User: The target is a PRD domain-containing protein from Bacillota.

Target sequence: MDQNIKIIYEITQIIQEIANVVKYHYKIVFDEDSVYYHRFITHLKYFAERIVSNNLHENNEDDLLNVIKVKYKNAYKCIEKLDEFIHKKYNYDLTDEEKLYLTIHVERVVSKSIKSDINPNN

Starting nanobody, numbered sequentially: EVQLVESGGGLVQPGGSLRLSCVGSGRIEDYDFMGWYRQAPGQEPEFLARIGYFDRTKYADSVKGRFTISRDLAKSTVYLQMDYLKPEDTAVYYCNAGDEYPTDQAWGQGTQVTVSS

The two are predicted to dock like this:
Amino acid sequence: MDQNIKIIYEITQIIQEIANVVKYHYKIVFDEDSVYYHRFITHLKYFAERIVSNNLHENNEDDLLNVIKVKYKNAYKCIEKLDEFIHKKYNYDLTDEEKLYLTIHVERVVSKSIKSDINPNN
Amino acid sequence: EVQLVESGGGLVQPGGSLRLSCVGSGRIEDYDFMGWYRQAPGQEPEFLARIGYFDRTKYADSVKGRFTISRDLAKSTVYLQMDYLKPEDTAVYYCNAGDEYPTDQAWGQGTQVTVSS
């Protein structure tokens, strides 16, 4: 029982930390009422569960990651910062498949669910 | 909210072919995959095929070589071409949209396929 509460707390912290890395990288405010934000947070929950359990995801998507690096360069840069942060704090290295889907989901939430435009005439 | 509607089921003789269609409404392109499952009475649902980013596909061994998944993103439609149908392919076929991690999924209501002489 105490272990389950501790795990839930750690998962919640990891979700918040990842969301903050994205917010800092893009300098944005999420639209938290958006379906894209809620799906992003749900994705982060399952990813955080693997970090807490130290249960690595099987790496089956190498070829697609190379394409996504080119297509979503800025989102991939954000994921590289996230990888460094997670490695330093949690001693966990993102797999290529985790990088792939995190990059896609970050790009989606940023492009479709932000409330503020820091550069309105840019 | 996403809604999925299957069509193209029916009665077919063994060895025949059918093409199922699944039309989505809403933002179905935001899911990682679209795919097909089937369920015969009294059995657990069986994964058949999925199509993801850059039209990468995956098939269950039971249908590989006989079934082909494809899609038309402009029409928000995914297809399942079923060839060399057998009586054991008789089931209700469901369209699905989902993600690599278990998130909210969308399911159609299903379309009946019956393979019988």

Expert: All structures and binding changes here are computed predictions, not measurements.

User: What happens in the first round, with D99->E and Y101->L in the nanobody's CDR3?

Expert: The starting design has no reliable pose, so neither residue has known partners. The pair ranks worse. The variant also lacks a clear pose, leaving no contacts to explain why.

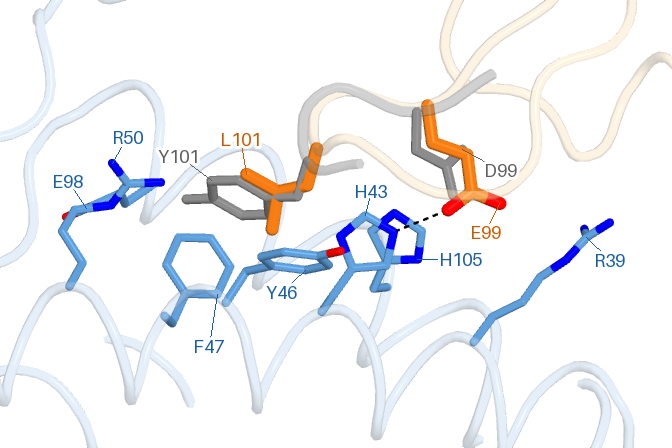
Binder changes D99->E and Y101->L near target R39, H43 and Y46, with old side chains gray, new ones orange and target residues blue. Throughout, dashed lines are the polar contacts of just the one model drawn; the text goes by what most predictions agree on, which may be fewer bonds.

User: What about F54->L in CDR2 with P102->L in CDR3?

Expert: Again, the old contacts are unknown. Computed binding goes up, and this becomes the working design. Binder L54 rests against target L64 and V67, and binder L102 against target T42, H43 and Y46. Both plausibly bury nonpolar surface on the helices, though their contributions can't be separated.

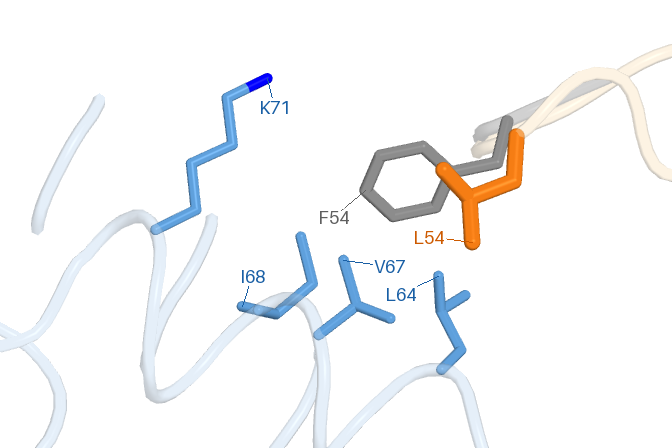
Binder F54->L beside target L64, V67, I68 and K71.

User: Next come Y31->E and D32->W in CDR1.

Expert: Binder Y31 lies against target R39. Binder D32 touches target Y101, hydrogen-bonds to H105 and forms a salt bridge with R108. The changes are expected to hurt, and the pose becomes uncertain. Replacing a small, well-paired acid with a bulky ring may be responsible.

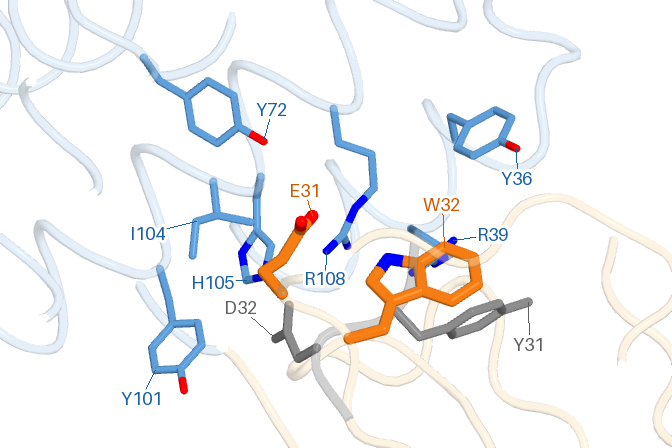
Binder Y31->E and D32->W, overlaid on the earlier pose near target R39, H105 and R108.

User: And R27->S, D30->V and Y31->R in CDR1, plus Y53->W in CDR2?

Expert: Binder R27 sits near the like-charged target K112, and Y31 against R39. Binder D30 touches and hydrogen-bonds to target Y36, with backbone bonds to R39 and R108. Binder Y53 contacts target L64, Y101 and I104 and hydrogen-bonds to R108.

This set ranks far worse, with no dependable pose. Removing an acid and putting arginine beside target R39 could be unfavorable, but no single change can be blamed.

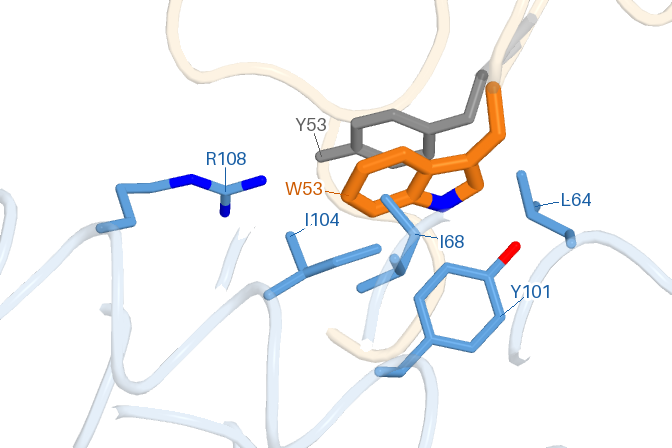
Binder Y53->W, overlaid on the earlier pose near target L64, I104 and R108.

User: How does D30->T fare with CDR2's R56->L?

Expert: Binder D30 has those bonds to target Y36, R39 and R108, while binder R56 only grazes target L64. Computed binding goes down, and the placement is unclear. Losing an acid near two arginines is one possible cause.

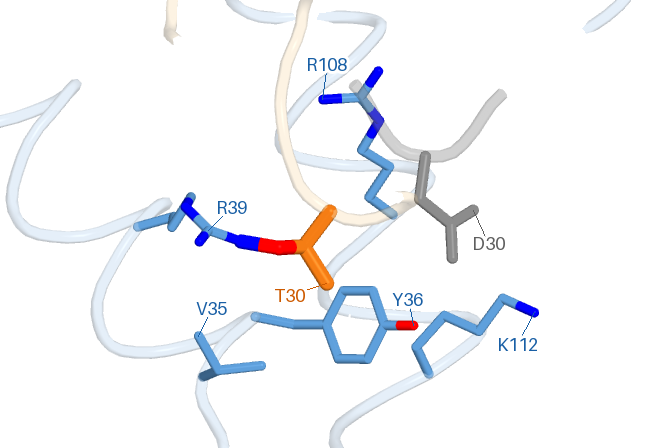
Binder D30->T beside target Y36, R39 and R108.

User: What does D99->Q do alone?

Expert: Binder D99 forms salt bridges with target R39 and R108, and both touches and hydrogen-bonds to H43. The change is predicted to impair binding. No reliable pose remains. Glutamine can hydrogen-bond but is longer and neutral, suggesting that aspartate's charge or fit matters.

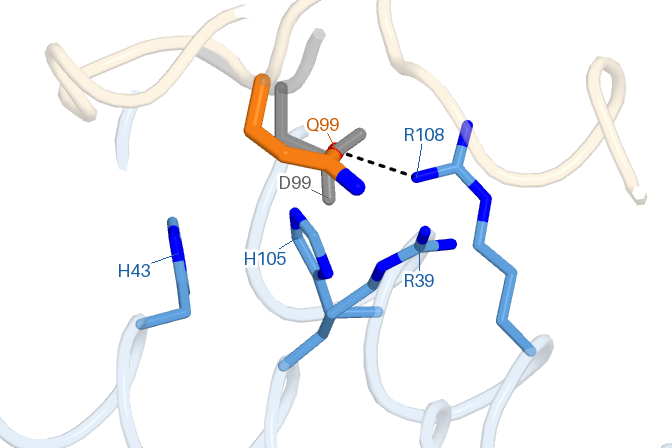
Binder D99->Q near target R39, H43 and R108.

User: Then D32->E with R56->I?

Expert: Binder D32 engages target Y101, H105 and R108, and R56 brushes L64. The variant ranks worse and has no settled pose. Glutamate keeps the charge, so its extra length may fit poorly, although the isoleucine could also be at fault.

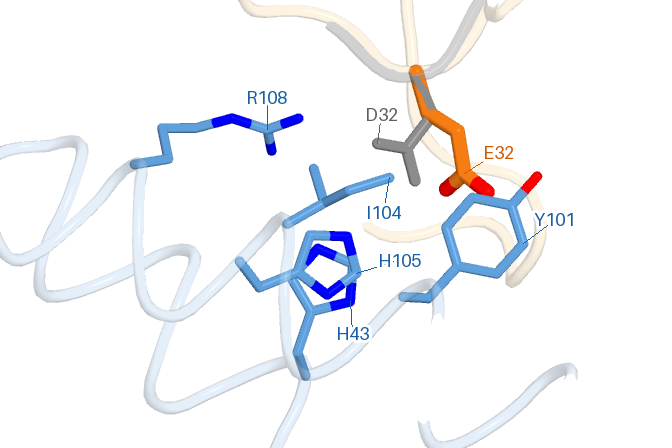
Binder D32->E, overlaid on the earlier pose near target Y101, H105 and R108.

User: What about D99->K?

Expert: This replaces the acid paired with target R39 and R108 and bonded to H43. Computed binding goes down sharply, and the pose is unresolved. Lysine would face two positive arginines, so repulsion may explain why it costs more than glutamine.

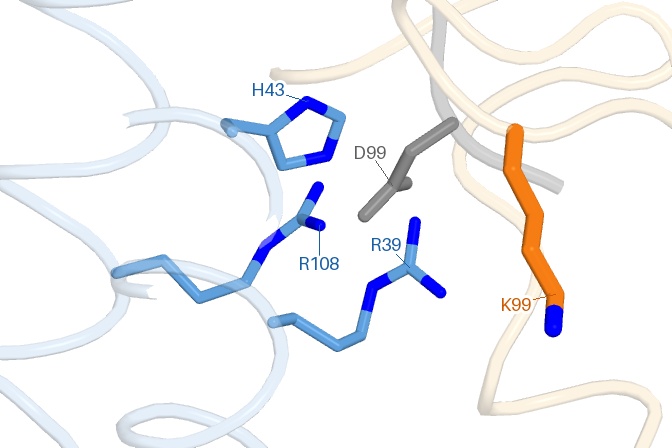
Binder D99->K near target R39, H43 and R108.

User: The next round combines Y31->H with E100->Y in CDR3.

Expert: Binder Y31 leans on target R39. Binder E100 touches target Y101 but sits near another acid, E97. The pair is expected to help and is carried forward.

Binder H31 hydrogen-bonds to target R39. Binder Y100 hydrogen-bonds to target R50 and E97 and packs against both, plus E98 and Y101. Swapping repulsion for a polar ring is a plausible benefit, though it isn't isolated. Elsewhere, binder Y53 trades its bond to target R108 for one to Y72, and D99 loses its bond to H43.

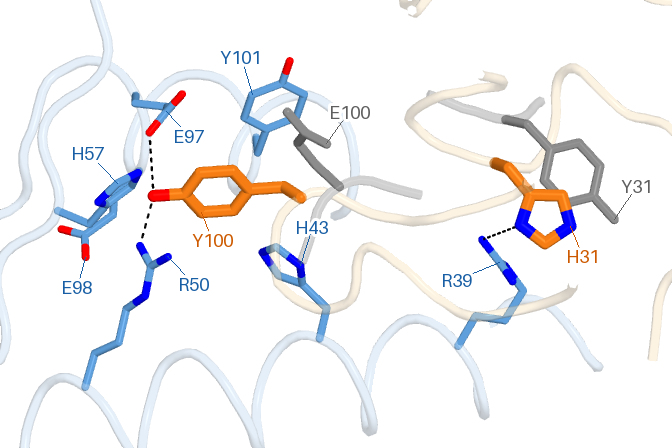
Binder E100->Y and Y31->H near target R39, R50, E97 and Y101.

User: And H31->W from there?

Expert: Binder H31 has that hydrogen bond to target R39. Computed binding is about unchanged, so histidine stays. Tryptophan packs against R39 instead, while binder Y100 loses target R50 and gains a bond to H57. The exchanges may roughly cancel.

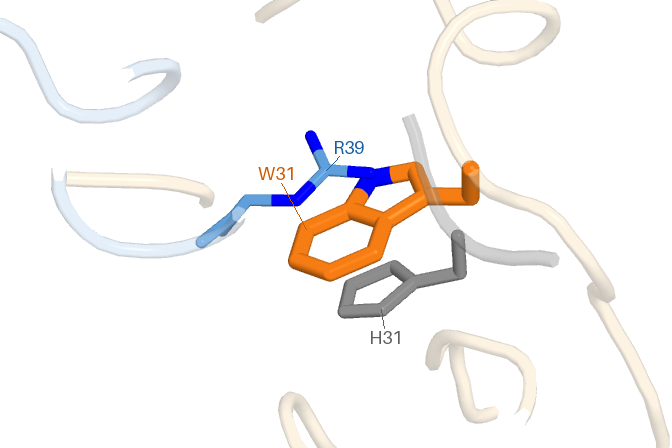
Binder H31->W beside target R39.

User: What happens with Y101->F?

Expert: The binder's Y101 touches target H43, Y46 and H105. Removing its hydroxyl is predicted to improve binding greatly, and F101 joins the working design. The ring now nestles among target F47, R50, E98, Y101, L102 and H105, probably entering a partly hydrophobic pocket where a hydroxyl is costly to bury. Binder D30 also gains a salt bridge with target R108.

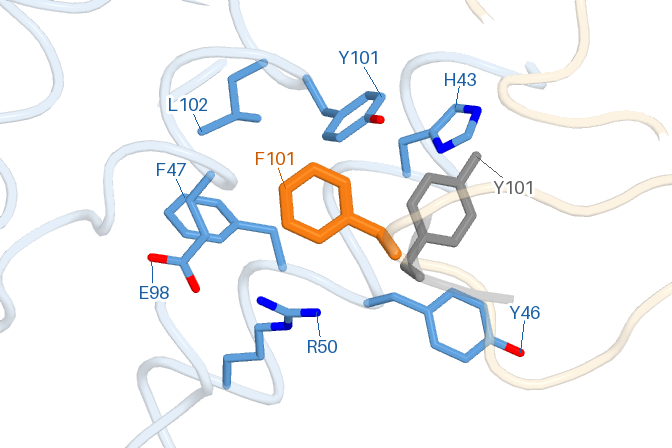
Binder Y101->F among target Y46, F47, Y101 and L102.

User: How about Y53->V?

Expert: Binder Y53 contacts target I68, Y72 and I104, hydrogen-bonding to Y72. The variant ranks about the same and isn't kept. Valine touches target L64 and I104, and binder L54 regains contact with V67. Compact nonpolar packing seems enough here.

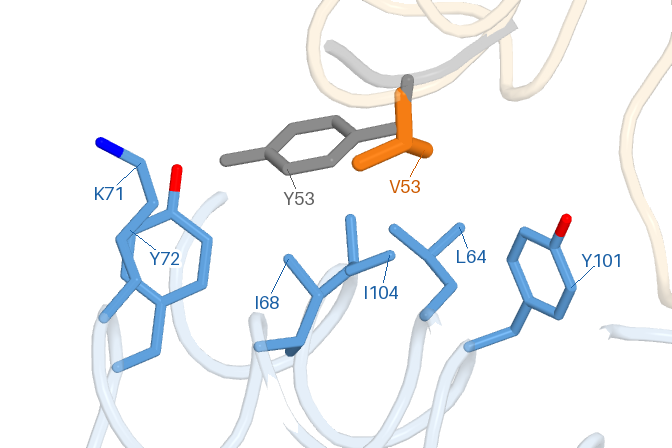
Binder Y53->V near target L64, I68, Y72 and I104.

User: And Y100->K together with F101->L?

Expert: Binder Y100 bonds to target R50 and E97, while F101 fills the site by F47 and L102. The pair is expected to hurt badly. With no trustworthy pose, the likely explanation is lost packing from removing both rings, in unknown shares.

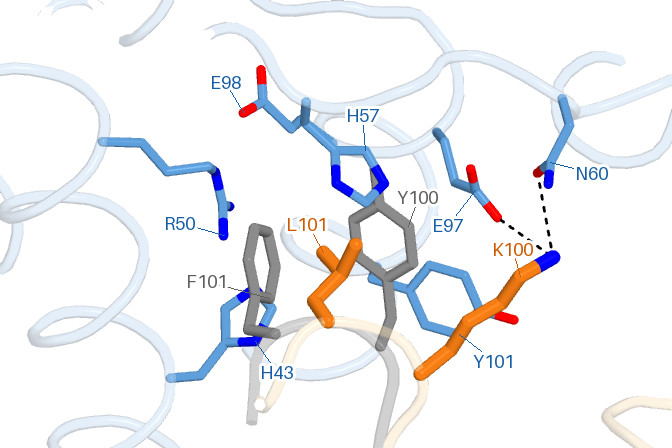
Binder Y100->K and F101->L near target R50, E97, E98 and Y101.

User: What about M34->L in CDR1, Y53->V, R56->S and CDR3's G98->R?

Expert: Binder M34 and G98 make no lasting target contact. Binder Y53 meets target I68, Y72 and I104, and R56 now touches L64 and forms a salt bridge with D63. Computed binding goes up, and all four changes are kept.

Binder V53 packs against target I68 and I104, and S56 against L64, while L34 and R98 still have no steady partners. Valine alone made little difference, and the contacts don't explain the gain.

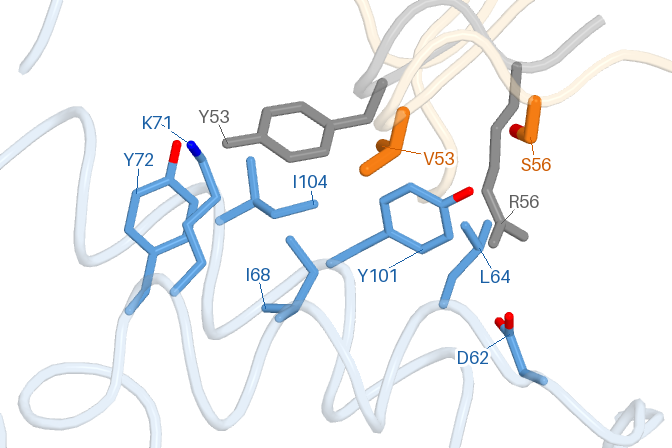
Binder Y53->V and R56->S near target L64, I68 and I104.

User: What does D32->M do?

Expert: Binder D32 touches target Y101 and hydrogen-bonds to H105. The change ranks far worse. Methionine finds no steady partner, and binder D30 loses its backbone bond and packing with target R108. The short, polar aspartate probably helps position CDR1.

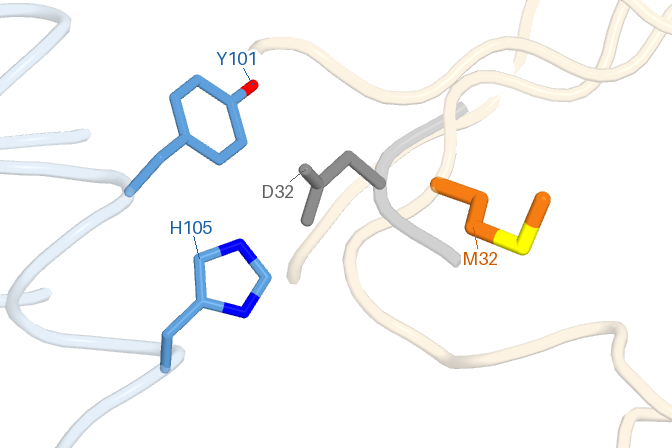
Binder D32->M near target Y101 and H105.

User: And D99->Y with Y100->W?

Expert: Binder D99 pairs with target R39 and touches H43, while Y100 bonds to R50 and E97. These changes are predicted to impair binding severely, and no clear pose emerges. Losing the acid fits the earlier results at 99, though losing tyrosine's hydroxyl at 100 may contribute.

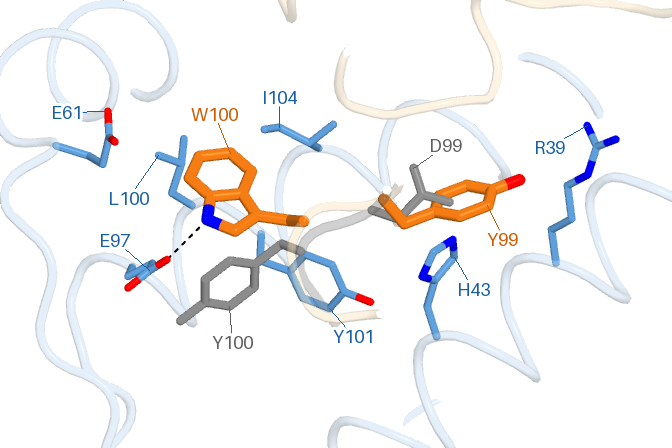
Binder D99->Y and Y100->W near target R39, H43, E97 and Y101.

User: Which design is best overall?

Expert: The working design from the round that included G98->R. It ranks far better than the start and has a confidently predicted interface.

Its sequence: EVQLVESGGGLVQPGGSLRLSCVGSGRIEDHDFLGWYRQAPGQEPEFLARIGVLDSTKYADSVKGRFTISRDLAKSTVYLQMDYLKPEDTAVYYCNARDYFLTDQAWGQGTQVTVSS

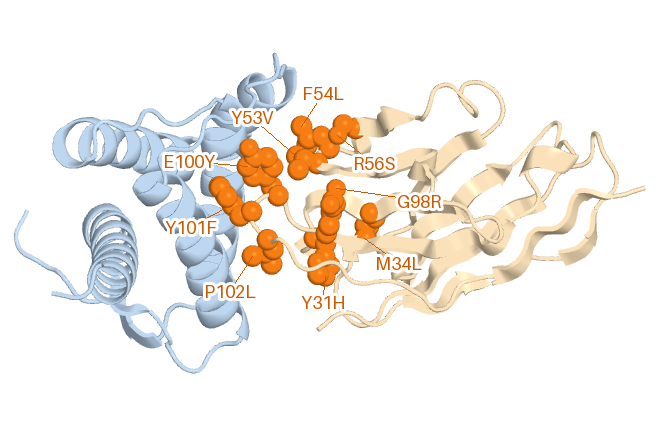
The final complex, with the target pale blue, the binder pale orange and side chains that differ from the start as orange spheres.

User: So what does this target want from a binder?

Expert: The predictions favor short acids facing its basic patch: binder D99 at target R39, D32 at H105 and, less firmly established, D30 at R108. They also favor two CDR3 rings, with binder Y100 bonding to target R50 and E97, and hydroxyl-free F101 packed by F47 and L102.

Nonpolar contacts complete the modelled interface: binder L102 on target T42, H43 and Y46, F33 on Y101, and V53 and L54 along L64, V67, I68 and I104. Binder position 31 accepts histidine or tryptophan, and 53 accepts tyrosine or valine.

The predictions argue against neutralizing or especially reversing the charge at binder position 99, putting longer side chains at 32, restoring the hydroxyl at 101, or removing both CDR3 rings.